Nanobody variants against Arabidopsis CPL3

The starting design was a 120-residue nanobody that sat against RNA polymerase II C-terminal domain phosphatase-like 3 (CPL3) of Arabidopsis thaliana, using all three CDR loops and part of its framework. All structures and outcomes here were computed, not measured, with each edit judged by its predicted interface.

Target sequence: FASQKLSLVLDIDHTLLNSAKFNEVESRHEEILRKKEEQDREKPYRHLFRFLHMGMWTKLRPGIWNFLEKASKLYELHLYTMGNKLYATEMAKLLDPKGVLFNGRVISKGDDGDPLDGDERVPKSKDLEGVMGMESSVVIIDDSVRVWPQHKMNLIAVERYLYFPCSRRQFGLLGPSLLEL

Starting design: EVQLVESGGGLVQPGGSLTLSCAASGFTFSEYFLAWYRQAPGKKRELVAGIVSGGSTWYDDSVKGRFTISRDNAKNSVYLQMNSLRAEDTAVYYCARTETSYNEGYIDVWGQGTLVTVSS

In silico complex, binder last:
């Protein structure tokens, strides 16, 4: 009873990684990305992926592999996304290719909603309903405070990871993205 | 107007087969993930099968080996072949589009649904 690990709930997008669909990337940036991806393939731990099957580029936040390794020793890890299970499963495969970090603890809110309720088809918030254990024993890491209307005492808000120019424009930010630096 | 229209539902005996179809219009079909969800009476809606833009598939454990999702980008259609049907497969089946712009991968378009009844 007394020796249970704490739970760590990790948001995916803008927290652990940043993605851009192929049609969201300008031609000049695509050329840069292809070169960077070729160089990244030669490294032992990849951080930049061109996913043909998903039609997108994905850039992992620096330090993520070391973070996940260390966090998995201290916490029972959960992925938690506003996306649906199909999207969540593909991102979980990327982050946990051996299937040893999350062990099916992948929570997707994007499957929730009423097919007959037009404006309420998209979920608006996260909660700890799908997270096992006592709520007082859960730590949450997320870039978005607004999606946690409850559980703010558990939340560690992090700076959004915005690698692609389209992601900066999505959030109304000026100046170059990390890709452009 | 973006639309998803399901067809092919009906009454079938246990062990039988049905093919569901979903015709899409109003968007660049090949760029989106498509999925089939189902909702049985008194139950929450659940993801049954999904297919990403590049063709990789996902299946719920309860339907693996029995159901096959496929897409035909030339016809703007996604299909669900359902074999070895069981009474617990009785549900309204919904076609759904997954939007992956802006990183979140959420369902932004639902079809109206097609009823599948498996009765013994």
């Amino acid at each position: 009873f007394a020796s249970q690990k704490l739970s760590l709930v990790l948001d995916i997008d803008h927290t652990l990684l940043n993605s851009a669909k192929f049609n969201e990337v300008e031609s000049r940036h695509e050329e840069i990305l292809r070169k960077k991806e070729e160089q990244d393939r030669e490294k032992p731990y990849r951080h930049l992926f061109r996913f043909l099957h998903m039609g997108m580029w994905t850039k992992l936040r620096p330090g993520i592999w070391n973070f996940l390794e260390k966090a998995s020793k201290l916490y029972e890890l959960h992925l938690y996304t506003m996306g649906n299970k199909l999207y969540a499963t593909e991102m979980a495969k990327l982050l946990d290719p051996k299937g040893v970090l999350f062990n099916g603890r992948v929570i997707s809110k994007g499957d929730d909603g009423d097919p007959l309720d037009g404006d309420e088809r998209v979920p608006k918030s996260k909660d700890l309903e799908g997270v096992m254990g006592m709520e007082s024993s859960v730590v949450i890491i997320d870039d978005s405070v607004r999606v946690w209307p409850q559980h703010k005492m558990n939340l560690i808000a992090v700076e959004r990871y915005l690698y692609f120019p389209c992601s900066r424009r999505q959030f109304g930010l000026l100046g170059p993205s990390l890709l452009e630096l | 107007e973006v639309q998803l229209v399901e067809s092919g539902g009906g009454l079938v005996q246990p062990g039988g087969s049905l093919t569901l179809s979903c015709a899409a219009s109003g968007f660049t079909f090949s760029e989106y993930f498509l999925a089939w969800y189902r909702q049985a009476p008194g139950k929450k809606r659940e993801l049954v099968a999904g297919i990403v833009s590049g063709g990789s598939t996902w299946y719920d454990d309860s339907v693996k080996g029995r159901f096959t999702i496929s897409r035909d980008n030339a016809k703007n259609s996604v299909y669900l072949q359902m074999n070895s049907l069981r009474a617990e497969d009785t549900a309204v089946y919904y076609c759904a589009r997954t939007e992956t712009s802006y990183n979140e991968g959420y369902i932004d378009v639902w079809g109206q649904g097609t009823l599948v009844t498996v009765s013994s």

Numbering is sequential along each chain and follows no antibody scheme. In CDR1, Phe33 rested on target Met54 and Leu86, while Val52 in CDR2 met target His53, Leu86 and Glu90. CDR3 made a salt bridge to target Lys21 and hydrogen bonds to target Asn84, and the framework covered target Lys85, Asp111 and Pro115. Each round edited the baseline, the best design up to that point.

The first round put tyrosine in place of Phe33, and the variant ranked far worse. It had no reliable pose, so the contacts cannot explain why adding a hydroxyl to the ring beside target Met54 and Leu86 cost so much.

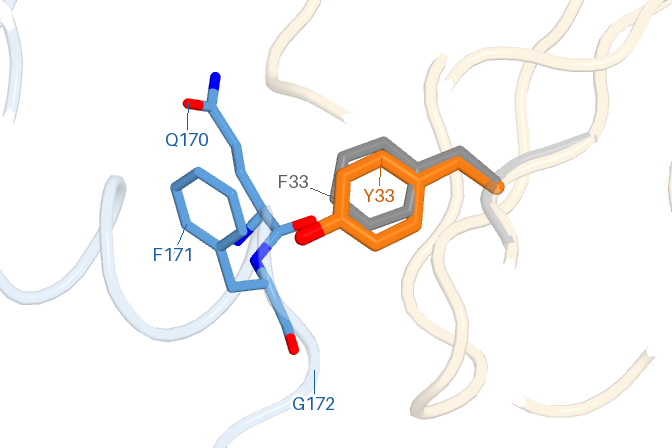
Tyrosine (orange) in place of binder Phe33 (gray), with target Gln170, Phe171 and Gly172 (blue) and the old binder overlaid on the new pose. In every panel, a dashed line is a polar contact in that particular model; the text goes by what most predictions agree on, which may be fewer bonds.

Valine in place of Phe33 was predicted to be strongly deleterious. The binder could not be placed with confidence, but a short, branched side chain plausibly fails to span target Met54 and Leu86 as the ring had.

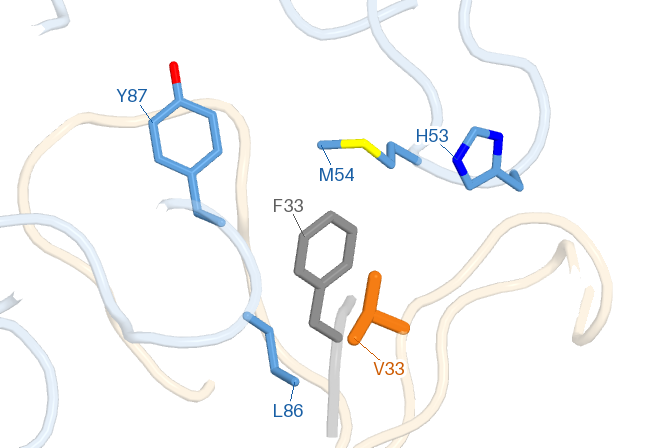
Valine in place of binder Phe33, with target His53, Met54, Leu86 and Tyr87.

Methionine in place of Glu104, in CDR3, gave a much poorer predicted binder. The glutamate had bonded to target Gly83 backbone to backbone, which methionine could in principle also do. The new pose was uncertain, leaving the loss unexplained.

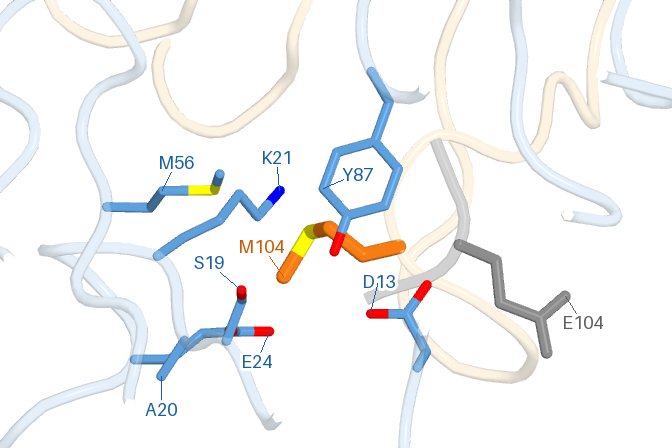
Methionine in place of binder Glu104, with target residues including Asp13, Lys21 and Tyr87.

Tryptophan in place of Phe33 was predicted to improve binding and entered the baseline. It kept the contacts with target Met54 and Leu86, reached Tyr87 and Glu90, and hydrogen-bonded to the Met54 backbone. The indole's broad face and ring NH probably suit this patch in a way that phenylalanine, tyrosine and valine cannot.

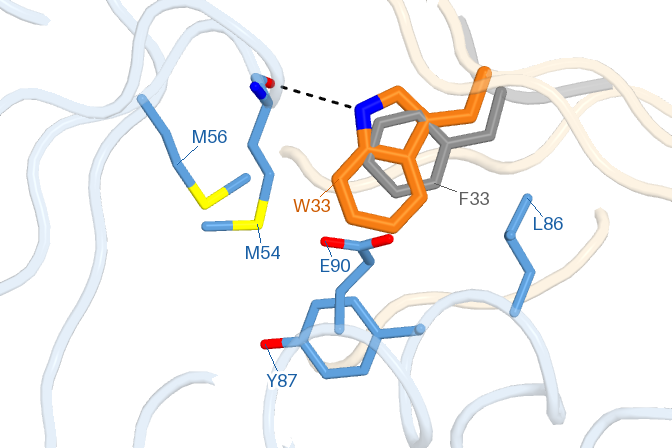
Tryptophan in place of binder Phe33, with target Met54, Met56, Leu86, Tyr87 and Glu90.

Glutamine in place of Gly54, in CDR2, was predicted to be neutral and was not kept. The backbone bond to target His53 survived, and the new side chain lay against target Leu52 and His53. There was evidently room here, but little reward for filling it.

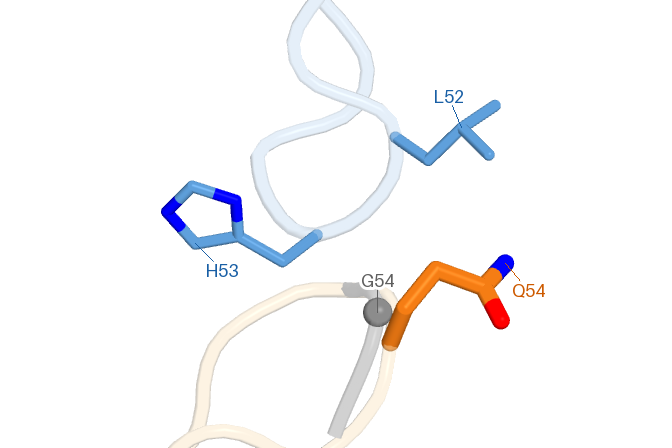
Glutamine in place of binder Gly54, with target Leu52 and His53.

With proline in place of Ser101, the design ranked far worse. The serine had only grazed target Lys21 and Glu24, yet the variant had no dependable pose. Proline restricts the backbone and removes its NH, so it may have distorted CDR3.

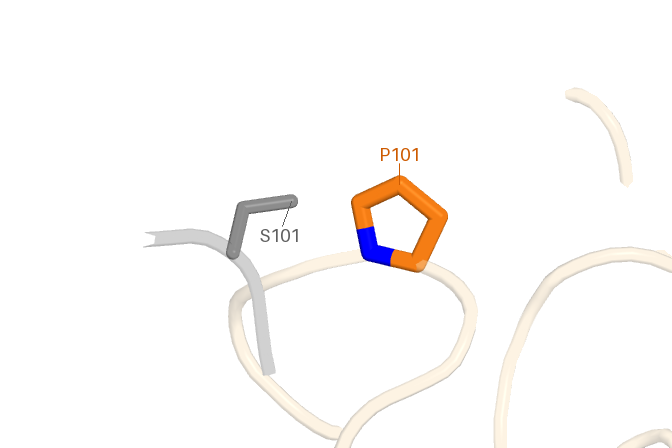
Proline in place of binder Ser101, with the old binder overlaid on the new pose.

Valine in place of Ile107, later in CDR3, was predicted to be severely damaging. Isoleucine had leaned on target Asn84. Shortening it may have weakened that packing with nothing in return, though the resulting complex was too uncertain to confirm this.

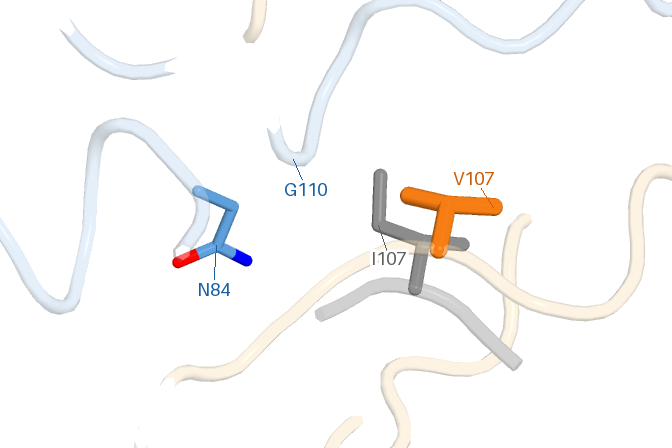
Valine in place of binder Ile107, with target Asn84 and Gly110.

Threonine in place of Ile107 ranked better and joined Trp33 in the baseline. Packing against target Asn84 became a hydrogen bond, while binder Tyr37 lost its own bond to that residue. Threonine is close to valine in size and shape, so its hydroxyl, a natural partner for the asparagine amide, is the likely source of the advantage.

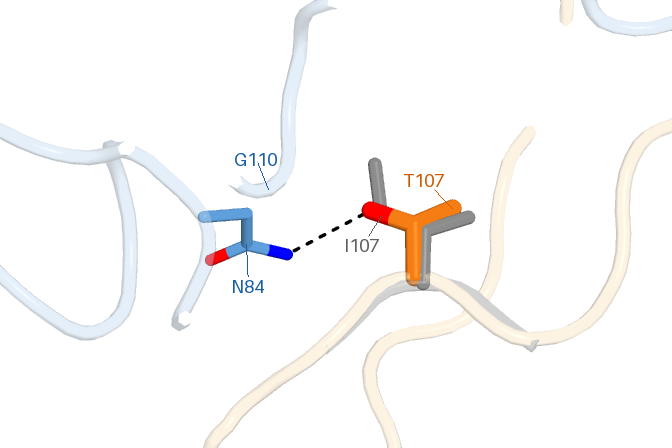
Threonine in place of binder Ile107, with target Asn84 and Gly110.

The next round combined alanine in place of Val52 with tyrosine in place of Thr100, and was predicted to impair binding greatly. Val52 had touched target His53, Leu86 and Glu90, and Thr100 had sat against target Lys21, Met56 and Tyr87. Lost packing at one site or crowding at the other is conceivable, but no trustworthy pose emerged and neither edit was tested alone.

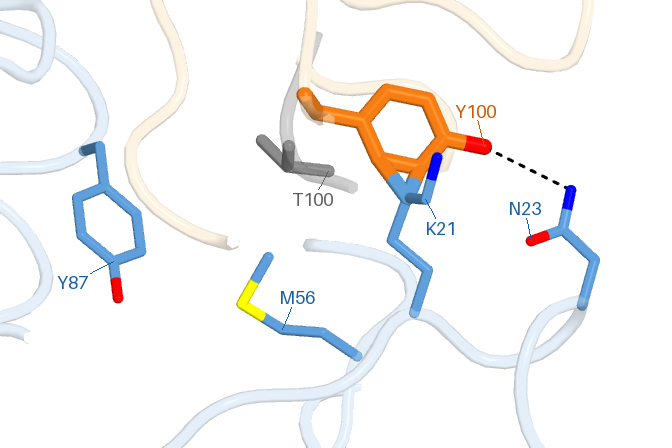
Tyrosine in place of binder Thr100, with target Lys21, Asn23, Met56 and Tyr87.

Tyrosine in place of Glu31, together with glutamate in place of Gly105, made a far poorer predicted binder. In the baseline, Glu31 of CDR1 hydrogen-bonded to target Asn23, and Gly105 of CDR3 paired with the backbone of target Asn84. The variant's placement was unresolved, and the loss cannot be assigned to either edit.

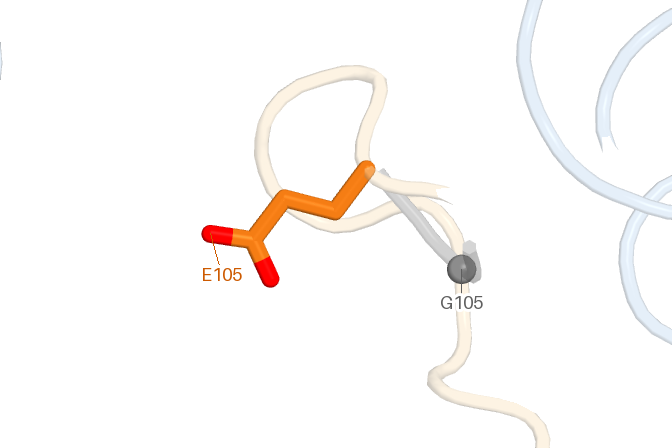
Glutamate in place of binder Gly105, with the old binder overlaid on the new pose.

Histidine in place of Val52 and leucine in place of Gly54 were predicted to be tolerated together, ranking about level with the baseline, which stayed unchanged. His52 kept target His53 and Glu90 but lost Leu86. Leu54 touched target Leu52 but lacked glycine's backbone bond to target His53. These gains and losses, with shifts in neighbouring contacts, may have cancelled out.

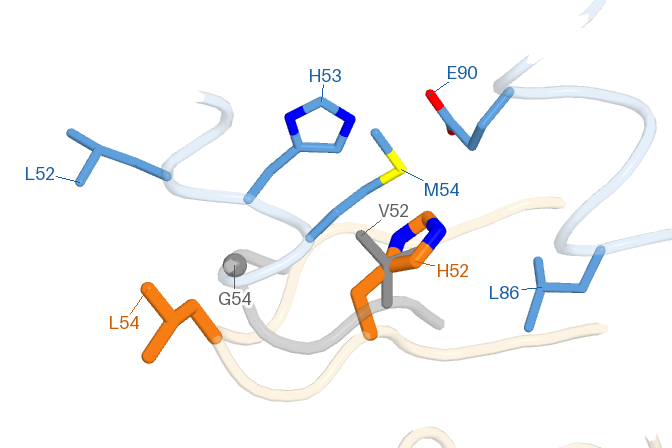
Histidine and leucine in place of binder Val52 and Gly54, with target Leu52, His53, Met54, Leu86 and Glu90.

Tyrosine in place of Val52, paired with glycine in place of Asn103, was predicted to be beneficial, and both were carried forward. Tyr52 retained valine's contacts, added target Met54, and hydrogen-bonded to target Glu90 and the Leu86 backbone. A ring tipped with a hydroxyl seems well matched to that partly hydrophobic, partly polar surface. Gly103 gave up asparagine's contacts with target Asp13, His14 and Ser19, and bonded through its backbone to target Tyr87. The credit belongs to the pair, since neither edit was isolated.

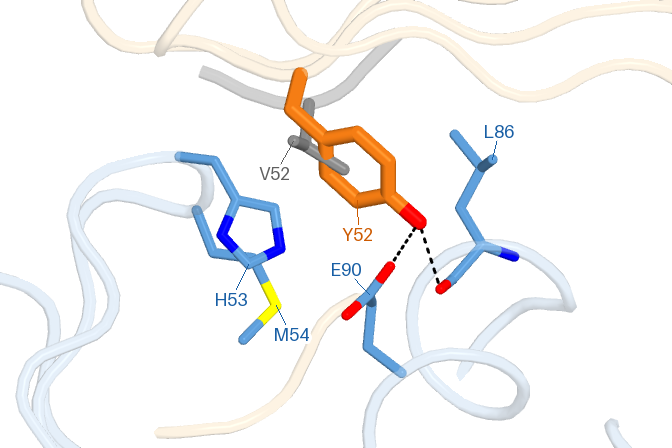
Tyrosine in place of binder Val52, with target His53, Met54, Leu86 and Glu90.

Isoleucine in place of Gly105 ranked slightly worse and was dropped. It preserved the backbone bond to target Asn84 and added packing against target Met56 and Tyr87. However, binder Glu99 lost its salt bridge to target Lys21, and binder Tyr52 and Gly103 lost their hydrogen bonds to target Glu90 and Tyr87, respectively. Those polar losses may have outweighed the extra packing.

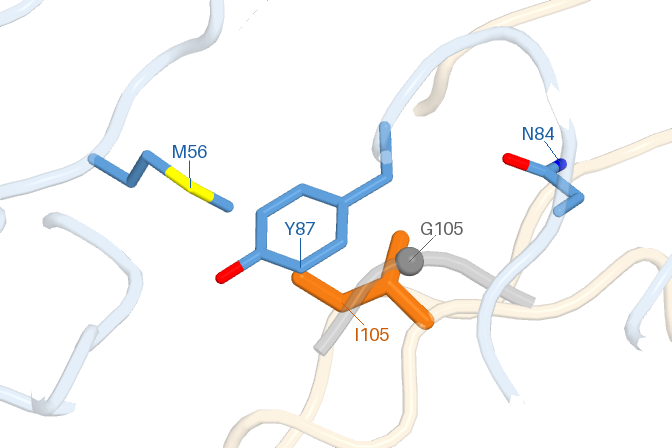
Isoleucine in place of binder Gly105, with target Met56, Asn84 and Tyr87.

Threonine in place of Trp33 was predicted to be highly deleterious. Tryptophan had covered target Met54, Met56, Leu86 and Tyr87 and bonded to the Met54 backbone, whereas threonine only brushed Leu86. Binder Ser53 also lost its bond to that backbone. Like valine, threonine was probably too small to fill the site.

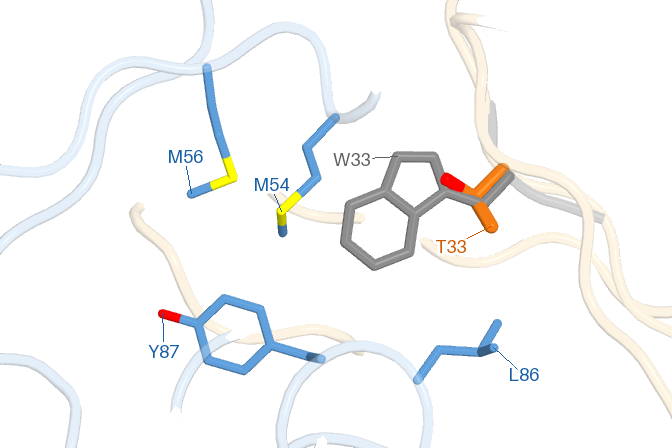
Threonine in place of binder Trp33, with target Met54, Met56, Leu86 and Tyr87.

The best design overall differed from the start by Trp33, Tyr52, Gly103 and Thr107. It ranked far better than the starting design, and its interface was predicted with confidence.

Final design: EVQLVESGGGLVQPGGSLTLSCAASGFTFSEYWLAWYRQAPGKKRELVAGIYSGGSTWYDDSVKGRFTISRDNAKNSVYLQMNSLRAEDTAVYYCARTETSYGEGYTDVWGQGTLVTVSS

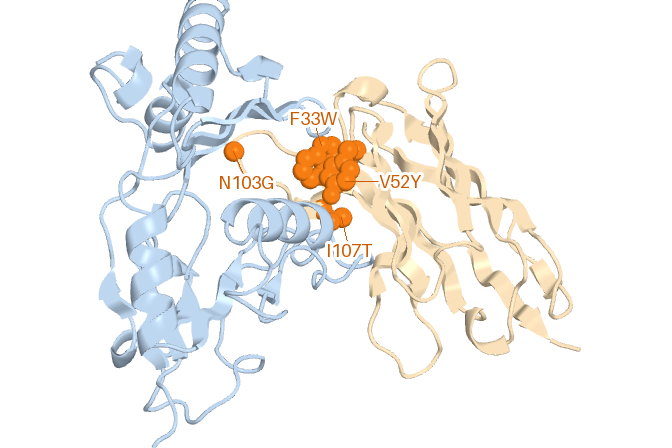
The final complex, with the target pale blue, the binder pale orange and the side chains that differ from the start as orange spheres.

The predictions favor a binder that covers the target's Met54 and Leu86 patch with large rings able to form hydrogen bonds: tryptophan at position 33 and tyrosine at 52, the latter supported only alongside glycine at 103. They also favor polar partners for target Asn84, with threonine at 107 joining binder Thr98 and the Gly105 backbone. Around these, the modelled interface includes the salt bridge from binder Glu99 to target Lys21 and framework contacts from Tyr37, Leu47, Trp58 and Trp110. Binder position 54 accepted larger side chains without gain.

The predictions argue against tyrosine or small side chains at binder position 33, proline at 101, methionine at 104, valine at 107 and, more mildly, isoleucine at 105. Alanine at 52 with tyrosine at 100, and tyrosine at 31 with glutamate at 105, are disfavored as pairs.